Substitutions in an antibody Fv against copper resistance protein B

Our starting design is an antibody Fv set against bacterial copper resistance protein B, possibly just one domain of it.

Target sequence: YWFDVEATLYVSNGGRLAARVRATYDVRLSQRSALTPEIEANVYSKTDQAREIGRGLADVRLGLRLRYELRRDFAPYLGVVWSRKLGRSAEFARAAGQDAVNKQIVAGIRWCF

Starting design: VH: QVQLQESGAEVMKPGASVKISCKATGYTSLYLYMEWVKQRPGHGLEWIGEIEILLGFAYYNEKFKGKATFTADTSSNTAYMQLSSLTSEDSAVYYCAREFDDNLYWGQGTTLTVSS VL: DIELTQSPATLSVTPGDSVSLSCRASQSVQKLFHWYQQKSHESPRLLIKYATQSLSGIPSRFSGSGSGTDFTLSINSVETEDFGMYFCQQSYGDGRTFGGGTKLEIK

The predicted pose of the binder on its target:
Amino acid sequence: YWFDVEATLYVSNGGRLAARVRATYDVRLSQRSALTPEIEANVYSKTDQAREIGRGLADVRLGLRLRYELRRDFAPYLGVVWSRKLGRSAEFARAAGQDAVNKQIVAGIRWCF
Amino acid sequence: QVQLQESGAEVMKPGASVKISCKATGYTSLYLYMEWVKQRPGHGLEWIGEIEILLGFAYYNEKFKGKATFTADTSSNTAYMQLSSLTSEDSAVYYCAREFDDNLYWGQGTTLTVSS
Amino acid sequence: DIELTQSPATLSVTPGDSVSLSCRASQSVQKLFHWYQQKSHESPRLLIKYATQSLSGIPSRFSGSGSGTDFTLSINSVETEDFGMYFCQQSYGDGRTFGGGTKLEIK
């Protein structure tokens, strides 16, 4: 088992910096099934009012997907995603009448041609 | 029910430094920001700044850069504010405050008296 | 910095009166704007969040209105427990700023 970790740094006009860290880990449960936990976090150096993004740790996303490989190139999956806006980003969402926490059930197909 | 407990009142001499603590209890571990506010009679409420507790990012009001320093200890759920080079203008009540679920919870206040 | 100007500085009223407190921002803060009450020797208490939203446990006689730069806190039929200081606060900018406060006192 290996962690897949991605860290990205963004630099934009006006001295704004952003960083994203995303990590996934593929847990093989059987010959045909795998469980994939995921975490993502985004950090910003400055508040961007136009985009409604707060400075600092702005959001965290946790995901968990279960896929079943019916064929080598065809695997349906089902999962859950929990995400939360934090700090100023949460305040922007609440001022707009939105919840800072989002919970989703996701389903899809991984299909390689 | 979030509770914020600040350290007790302090009497200090000019030129000294003081460290005020703020311990959070009674809430989930997902709170991430602690804010600091100064209150003097006749000057109202002044936002000193905030610290993001997990990563240690601190943001200061320009007026308090060089005066205040924020630190945090995630293992004890405690945030700290150090005030340096104290003067009589630093005599005030200092509050910690914390956002939880779109509400702002306040500590009881720490009275700092700076006198020669 | 976004400056908040509260008016009036002092309101002297008799219990049962209805009052309005005003706060003006130097630039738009949209609805990232909040009202606090502070009684003598106590910490501030949040009354109204995001300009108009009530909190659980806050009496219904408190209401907020406004968006952008002009905001009002209304107290319908003031009770004796309502006397104290009232502050507005914005959270739209990089930092929070507070108004200078309005003292609500018994006439």
């Amino acid at each position: 088992y290996w962690f897949d970790v991605e860290a990205t740094l963004y630099v934009s006009n006006g001295g704004r910096l952003a960083a994203r860290v995303r990590a996934t880990y593929d847990v093989r449960l059987s010959q045909r099934s795998a469980l994939t936990p995921e975490i993502e976090a985004n950090v910003y150096s400055k508040t961007d009012q136009a985009r409604e993004i707060g400075r600092g740790l702005a959001d965290v996303r946790l995901g968990l997907r279960l896929r079943y490989e019916l064929r080598r190139d065809f695997a349906p999956y089902l999962g859950v995603v929990w995400s939360r806006k934090l700090g100023r980003s949460a305040e922007f969402a609440r001022a707009a009448g939105q919840d800072a926490v989002n919970k989703q059930i996701v389903a899809g197909i991984r299909w390689c041609f | 029910q979030v509770q914020l407990q600040e350290s007790g009142a302090e009497v200090m001499k000019p030129g000294a430094s003081v460290k005020i603590s703020c311990k959070a209890t009674g809430y989930t571990s997902l709170y991430l920001y602690m804010e600091w506010v100064k209150q003097r009679p006749g000057h109202g409420l002044e936002w000193i700044g905030e610290i993001e507790i997990l990563l240690g990012f601190a943001y200061y009001n320009e007026k308090f850069k060089g005066k205040a320093t924020f630190t945090a200890d995630t293992s004890s759920n405690t945030a700290y504010m150090q005030l340096s080079s104290l003067t009589s203008e630093d005599s005030a009540v200092y509050y910690c405050a914390r956002e939880f679920d779109d509400n702002l919870y306040w500590g009881q206040g720490t009275t700092l008296t700076v006198s020669s | 910095d976004i400056e908040l100007t509260q008016s009036p500085a002092t309101l002297s009223v008799t219990p049962g009166d209805s009052v309005s407190l005003s706060c003006r921002a130097s630039q738009s803060v949209q609805k990232l704007f909040h009202w606090y009450q502070q009684k003598s020797h106590e910490s501030p208490r949040l009354l109204i969040k995001y300009a108009t939203q009530s909190l659980s446990g806050i009496p219904s006689r408190f209401s907020g209105s406004g968006s952008g730069t002009d905001f009002t806190l209304s107290i319908n039929s003031v009770e004796t427990e309502d006397f104290g200081m009232y502050f507005c606060q914005q959270s739209y900018g990089d930092g929070r700023t507070f108004g200078g406060g309005t003292k609500l006192e018994i006439k």

Binder residues carry H: or L: for the heavy or light chain, target residues have no prefix, and numbering is sequential along each chain. The heavy chain lies against the target's V43, L57, L86 and G87, while the light chain covers a helical patch made of E91, F92, R94 and A95. Charges cross the interface too: H:E50 pairs with R55 and R88, and L:R96 with E91. Every structure here, and every gain, loss or tie, is a computational estimate rather than a measurement. The starting design serves as the current lead until a candidate beats it.

1. H:E99, in CDR-H3, forms a salt bridge with R94 but sits near the like-charged E91. Is a colleague right to expect H:E99Q to bind more poorly than the current lead? No, predicted binding is comparable, and the lead stays. Glutamine only grazes both residues, and H:D102 loses touch with R94. Removing an attraction and a repulsion together may roughly cancel.

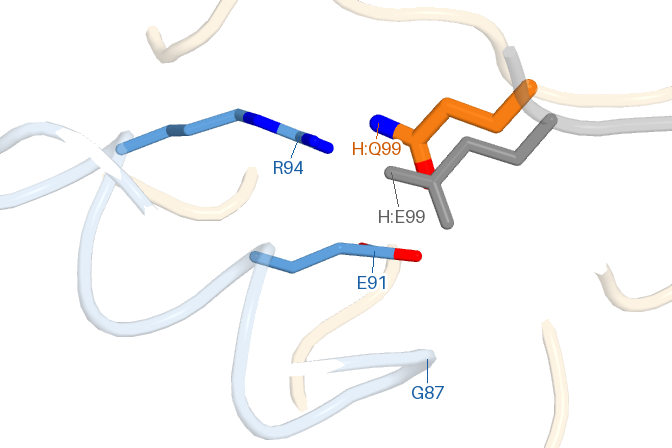
H:E99Q near G87, E91 and R94, with the old side chain gray, the new one orange and target residues blue. These views use one predicted model apiece and draw its polar contacts as dashes; the text counts only contacts that most of the models share.

2. H:Y33, in CDR-H1, hydrogen-bonds to the L57 backbone and rests against L86 and G87. Does H:Y33P damage the interface? Yes, predicted binding suffers. Proline makes no lasting contact, and L:D94 loses its hydrogen bond to T47. Proline presumably lacks both the reach and the hydrogen-bond donor this site uses.

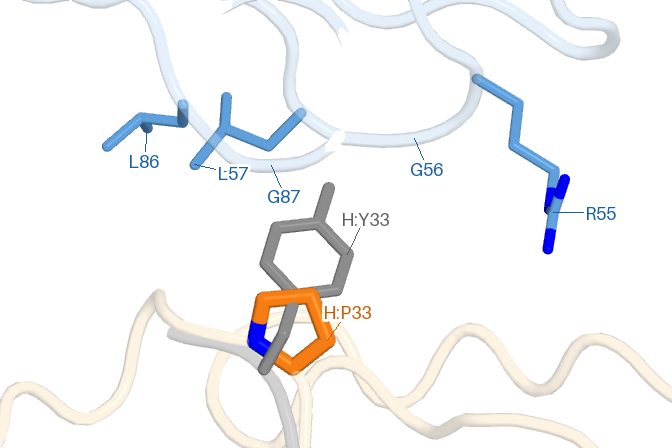
H:Y33P with R55, G56, L57, L86 and G87.

3. L:G93, in CDR-L3, just brushes Q49, R55 and R88. If L:G93K were built, would it beat the current lead? Probably not; it is predicted to fall short. The new backbone hydrogen-bonds to R88, but the backbone bonds from L:Y92 to Q49 and L:D94 to R55 disappear, as does H:E52's contact with L57. In these surroundings, replacing glycine may disturb its neighbors.

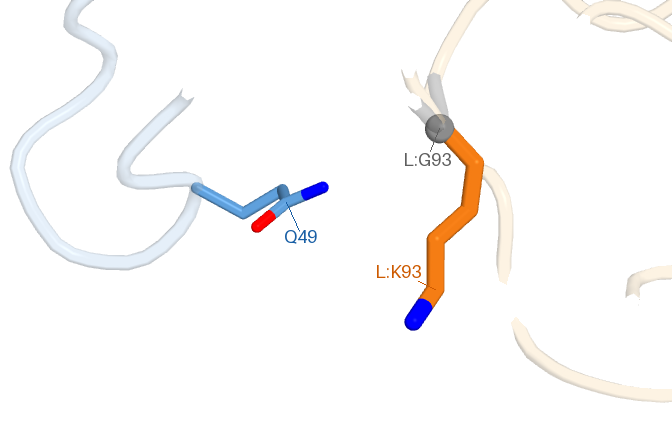
L:G93K beside Q49.

4. H:Y59 touches R55 and bonds to the G56 backbone, H:D102 touches R94, L:Y50 covers E91, R94 and A95, and L:D94 hydrogen-bonds to T47, R55 and R88. Is H:Y59H + H:D102N + L:Y50H + L:D94S likely to gain or lose affinity? The prediction is a loss. H:N102 still meets R94, but the histidines give up G56 and E91, serine makes only glancing contact, and H:E50 loses its salt bridge to R55. The polar network seems to thin, though we cannot blame any one substitution.

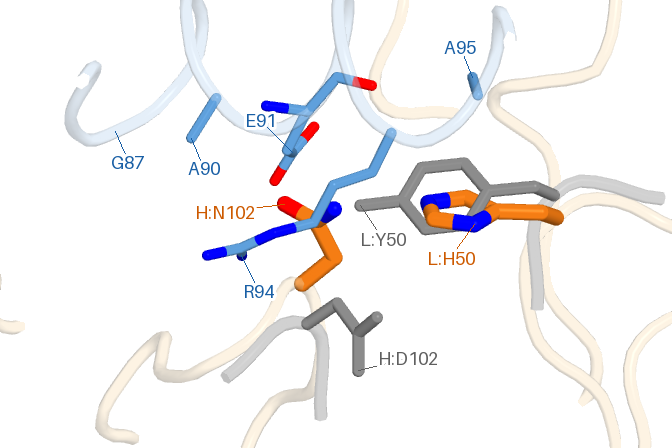
L:Y50H and H:D102N with G87, A90, E91, R94 and A95.

5. H:L30 skims R84, L:S91 hydrogen-bonds to E91, and L:G93 lies loosely beside Q49, R55 and R88, next to the hydrogen-bonding L:D94. If we swap in H:L30S + L:S91Y + L:G93D + L:D94H, does the binder hold on any differently? Yes, its predicted hold is far weaker. No reliable placement on the target emerges, so we have no contacts to read. Larger side chains crowding CDR-L3 are one guess.

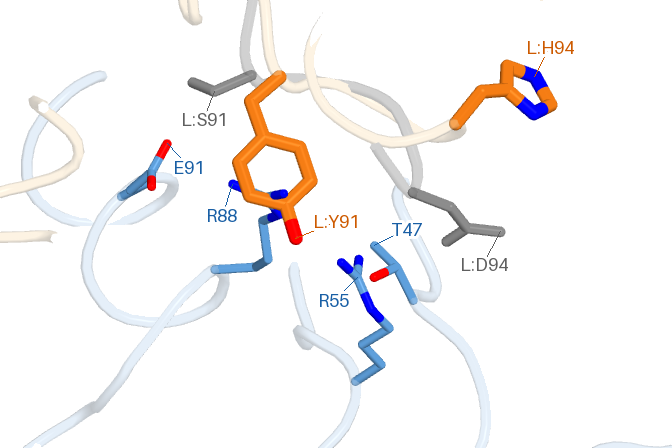
L:D94H and L:S91Y, laid onto the earlier design's pose, with T47, R55, R88 and E91.

6. L:L32, in CDR-L1, nestles against E91, F92 and A95. Should we believe a colleague who expects L:L32R to bind more poorly? Yes, and by a large predicted margin. Arginine keeps only F92 and forms no salt bridge with E91. The hydrogen bonds from L:Q53 to R94 and L:S91 to E91 also go. This stretch of helix seems to want a nonpolar partner, despite its glutamate.

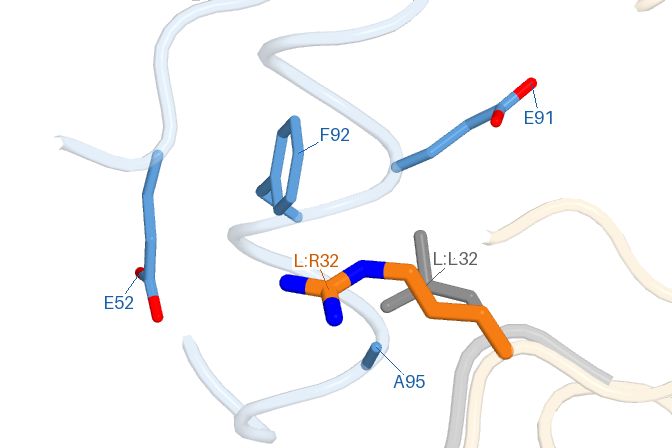
L:L32R with E52, E91, F92 and A95.

7. Take that same leucine against E91, F92 and A95. Would L:L32F harm the interface? No, predicted binding holds, and the lead is unchanged. Phenylalanine keeps F92 and A95, and L:K31 gains a hydrogen bond to the A95 backbone, while L:S91 loses its bond to E91. Since a large ring fits, arginine's trouble was probably more charge than size.

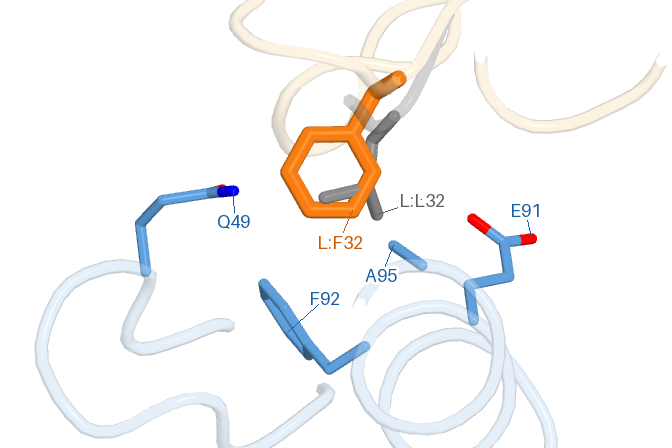
L:L32F with Q49, E91, F92 and A95.

8. H:Y33 and H:Y59 bond to the backbone at L57 and G56, H:E50 pairs with R55 and R88, and L:R96 pairs with E91. Would H:Y33E + H:E50W + H:Y59E + L:R96E outdo the current lead? Probably not; it is predicted to fall far short, and how it would sit is uncertain. Removing both rings and the charge partners together plausibly dismantles the center of the interface.

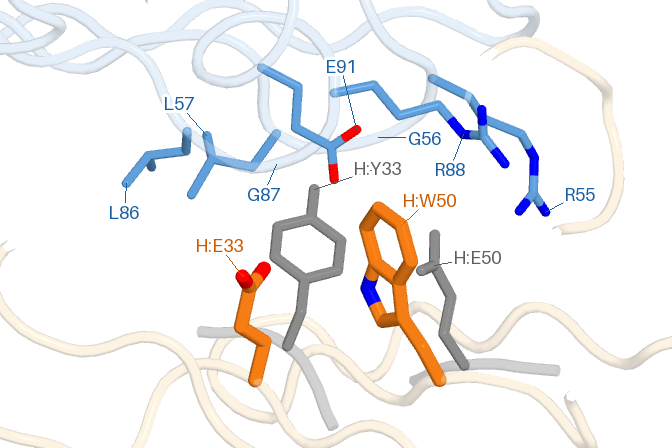
H:Y33E and H:E50W with R55, G56, L57, L86, G87, R88 and E91.

9. H:Y31 has no stable contact, H:L32 grazes L57 and L86, L:S91 bonds to E91, and L:G93 brushes Q49, R55 and R88. Should H:Y31L + H:L32F + L:S91G + L:G93K gain or lose affinity? It is predicted to gain, and it becomes the current lead with all four substitutions. H:L31 settles against W82 and L86 and bonds through its backbone to R84, which also pairs with H:E99. The other new residues touch the target only lightly. Leucine's nonpolar contact is a tempting explanation, but nothing isolates it. Notice that L:G93K, harmful alone, is carried along in this company.

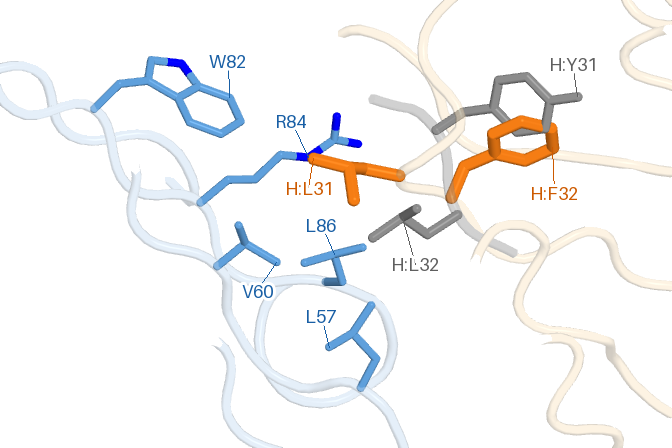
H:Y31L and H:L32F, with the old binder laid onto the new pose, near L57, V60, W82, R84 and L86.

10. In this lead, H:Y33 still bonds to the L57 backbone and lies against L86 and G87. Does H:Y33P change the binder's hold here? Yes, the modelled hold weakens. Proline again has no stable contact, and H:E99 loses R84. H:F32 now meets L86 and H:E52 bonds to the L57 backbone, but apparently they cannot replace the tyrosine.

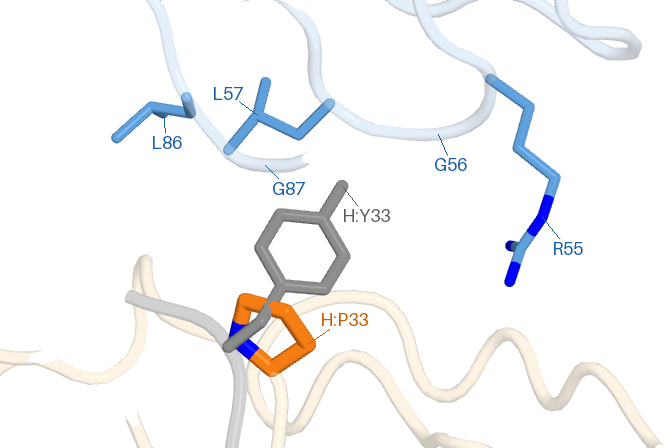
H:Y33P among R55, G56, L57, L86 and G87.

11. H:F100, in CDR-H3, makes no lasting contact with the target. Is it true, as a colleague suspects, that H:F100G binds more poorly? No, computed binding is comparable, and we keep the lead. Glycine just reaches R94, while the salt bridges from H:E99 to R84 and H:D102 to R94 vanish. The contacts do not explain why that costs so little.

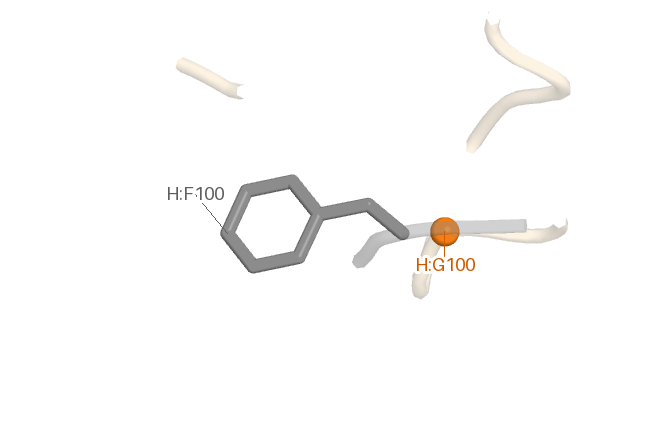
H:F100G, with no target residue close enough to be drawn.

12. H:Y27, in CDR-H1, also has no regular partner on the target. Does H:Y27T damage the interface? No, binding is expected to hold, and the lead stays. Threonine makes no stable contact either, so this position probably lies outside the working surface.

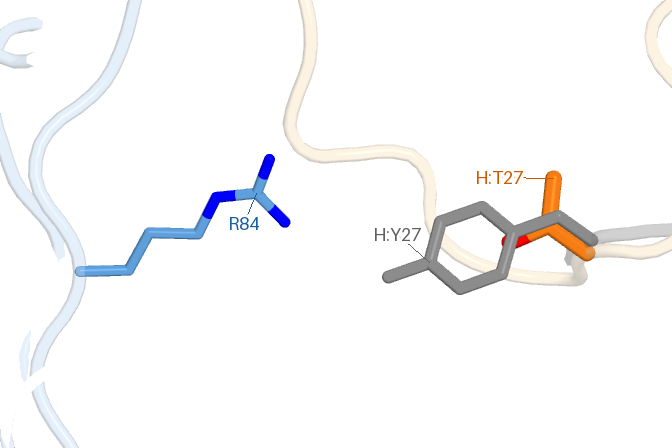
H:Y27T with R84.

13. H:L54 skims L57, L:Y50 covers E91, R94 and A95, L:Y92 meets Q49, and L:D94 bonds to T47 and R88 and pairs with R55. Would H:L54F + L:Y50T + L:Y92R + L:D94N beat the current lead? Probably not; the predicted drop is large. H:F54 and L:T50 make no lasting contact, L:R92 bonds to Q49, and L:N94 keeps only T47. Uncovering the helix and removing an acid beside the target's arginines could both contribute.

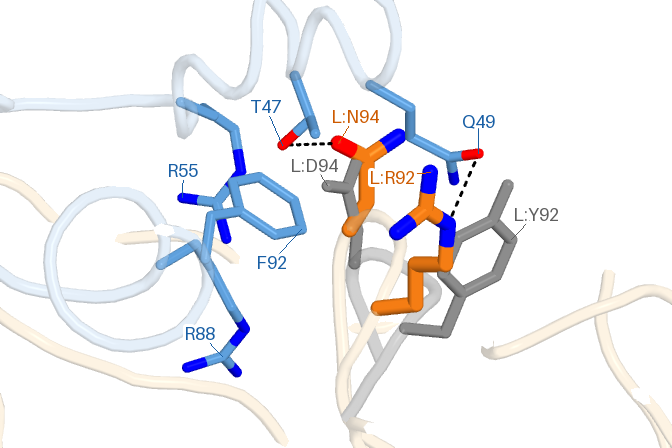
L:D94N and L:Y92R with T47, Q49, R55, R88 and F92.

14. L:G95, in CDR-L3, lightly touches R88. Is L:G95P likely to gain or lose affinity? The prediction is a gain, and this candidate becomes the current lead. Proline itself has no stable contact. L:Y92 regains its contact with F92, while L:D94 gives up its bond to T47 and its close fit against R55. Because proline restricts the backbone, it may steady the loop in a useful shape.

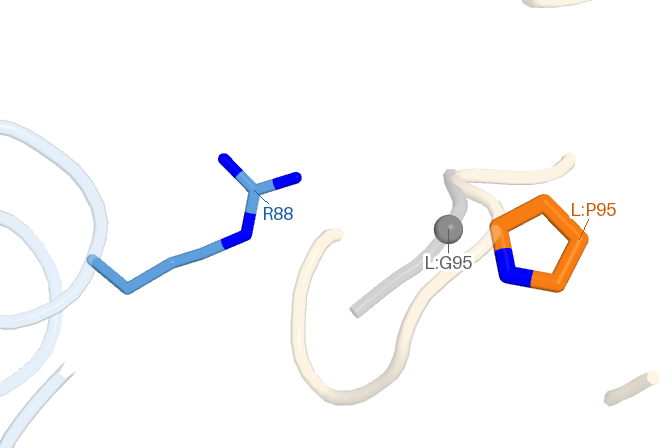
L:G95P near R88.

15. H:L54 grazes L57, H:D102 pairs with R94, L:L32 fits against E91, F92 and A95, and L:R96 touches R88 and pairs with E91. With H:L54P + H:D102A + L:L32V + L:R96F, does the binder hold on differently? Yes, less well by prediction. Alanine and phenylalanine still touch R94 and R88, but the original salt bridges are gone. Valine scarcely reaches the helix, proline is out of contact, and H:Y33 loses its hydrogen bonds. A new pairing of H:E35 with R88 seems too little to compensate.

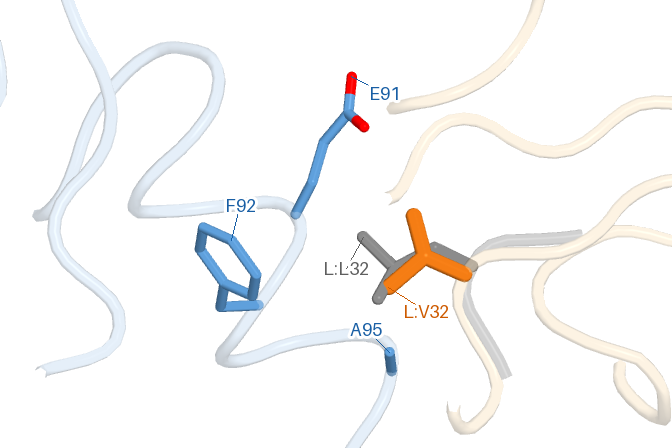
L:L32V with E91, F92 and A95.

16. H:F32 skims L86, H:Y33 bonds to the R55 and L57 backbone and covers L86 and G87, H:L54 grazes L57, and H:L55 leans against it. Is a colleague right that H:F32L + H:Y33R + H:L54G + H:L55W binds more poorly? Yes, the prediction agrees. Tryptophan keeps L57, while H:L32 and H:G54 are out of contact. Arginine touches G87 and pairs with E91, but approaches the like-charged R88 and lacks tyrosine's backbone bonds. That fits a preference for tyrosine here, though the other substitutions may share the cost.

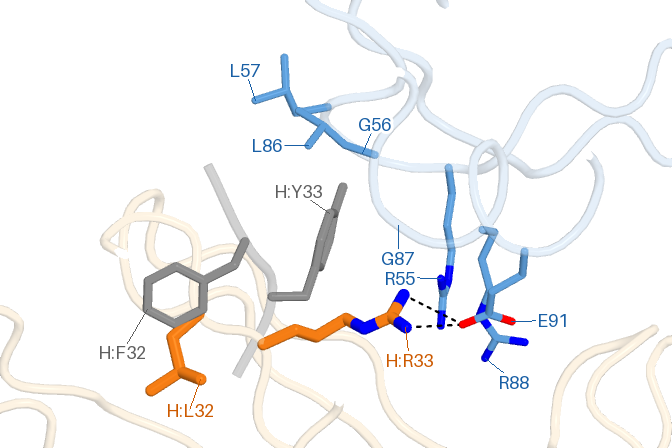
H:Y33R and H:F32L with R55, G56, L57, L86, G87, R88 and E91.

17. H:E50 pairs with R55 and R88, H:E52 touches L57, L:L32 sits on the helical patch, and L:Y92 meets Q49 and F92. Does H:E50G + H:E52I + L:L32I + L:Y92F damage the interface? Yes, predicted binding suffers severely, and the binder sits differently. H:G50 has no stable contact, H:I52 meets L17, L:I32 meets Q49 and L:F92 meets A50. Losing H:E50's salt bridges may release the original pose, but these substitutions come as a group.

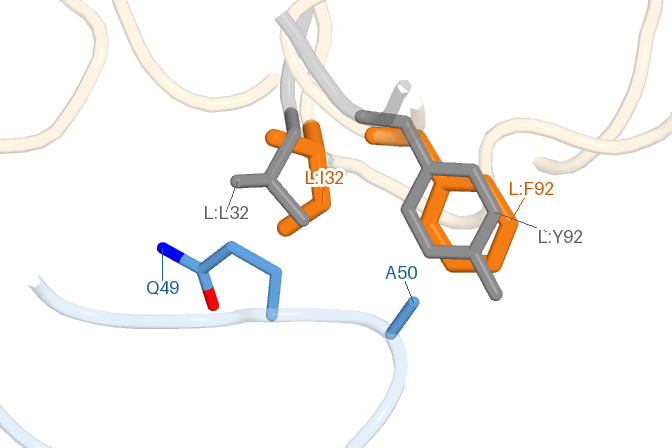
L:L32I and L:Y92F, with the old binder laid onto the new pose, near Q49 and A50.

18. H:F100 has no lasting contact in the current lead either. Would H:F100G, built on this background, come out ahead? Probably not; they are predicted to be even, and the lead stays. Glycine brushes R94, and R84 trades its salt bridge with H:E99 for one with H:D101. One acid may simply stand in for another.

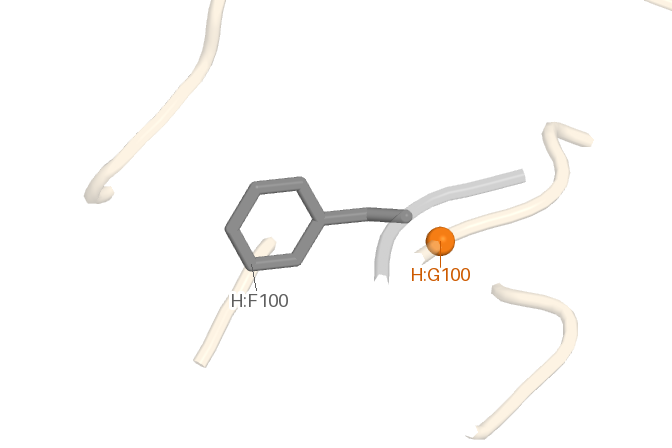
H:F100G, with no target residue near enough to show.

The best design overall is candidate 14, which carries H:Y31L + H:L32F + L:S91G + L:G93K + L:G95P. It is predicted to bind far better than the starting design, and its interface is modelled with confidence.

Final design: VH: QVQLQESGAEVMKPGASVKISCKATGYTSLLFYMEWVKQRPGHGLEWIGEIEILLGFAYYNEKFKGKATFTADTSSNTAYMQLSSLTSEDSAVYYCAREFDDNLYWGQGTTLTVSS VL: DIELTQSPATLSVTPGDSVSLSCRASQSVQKLFHWYQQKSHESPRLLIKYATQSLSGIPSRFSGSGSGTDFTLSINSVETEDFGMYFCQQGYKDPRTFGGGTKLEIK

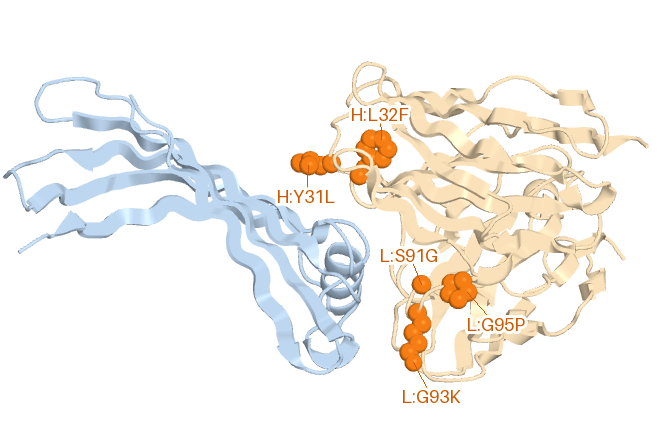
The whole final complex, with the target pale blue, the binder pale orange and side chains that differ from the start as orange spheres.

So what does this target want? The predictions most directly favor tyrosine at H:33, where a ring covers L86 and G87 while bonding to exposed backbone, and a sizeable nonpolar residue, leucine or phenylalanine, at L:32 against F92 and A95. They also favor proline at L:95, probably for loop shape. Evidence from grouped substitutions suggests leucine at H:31 beside L86, tyrosines at H:59, L:50 and L:92, acids at H:50 and L:94 facing R55 and R88, and arginine at L:96 facing E91. H:27 and H:100 tolerate the smaller residues tried, and H:99 tolerates glutamine in the starting design.

The predictions argue against proline at H:33, arginine at L:32, and removing several rings and charge partners at once. Lysine at L:93 depends on its company, so it is best judged together with the substitutions around it.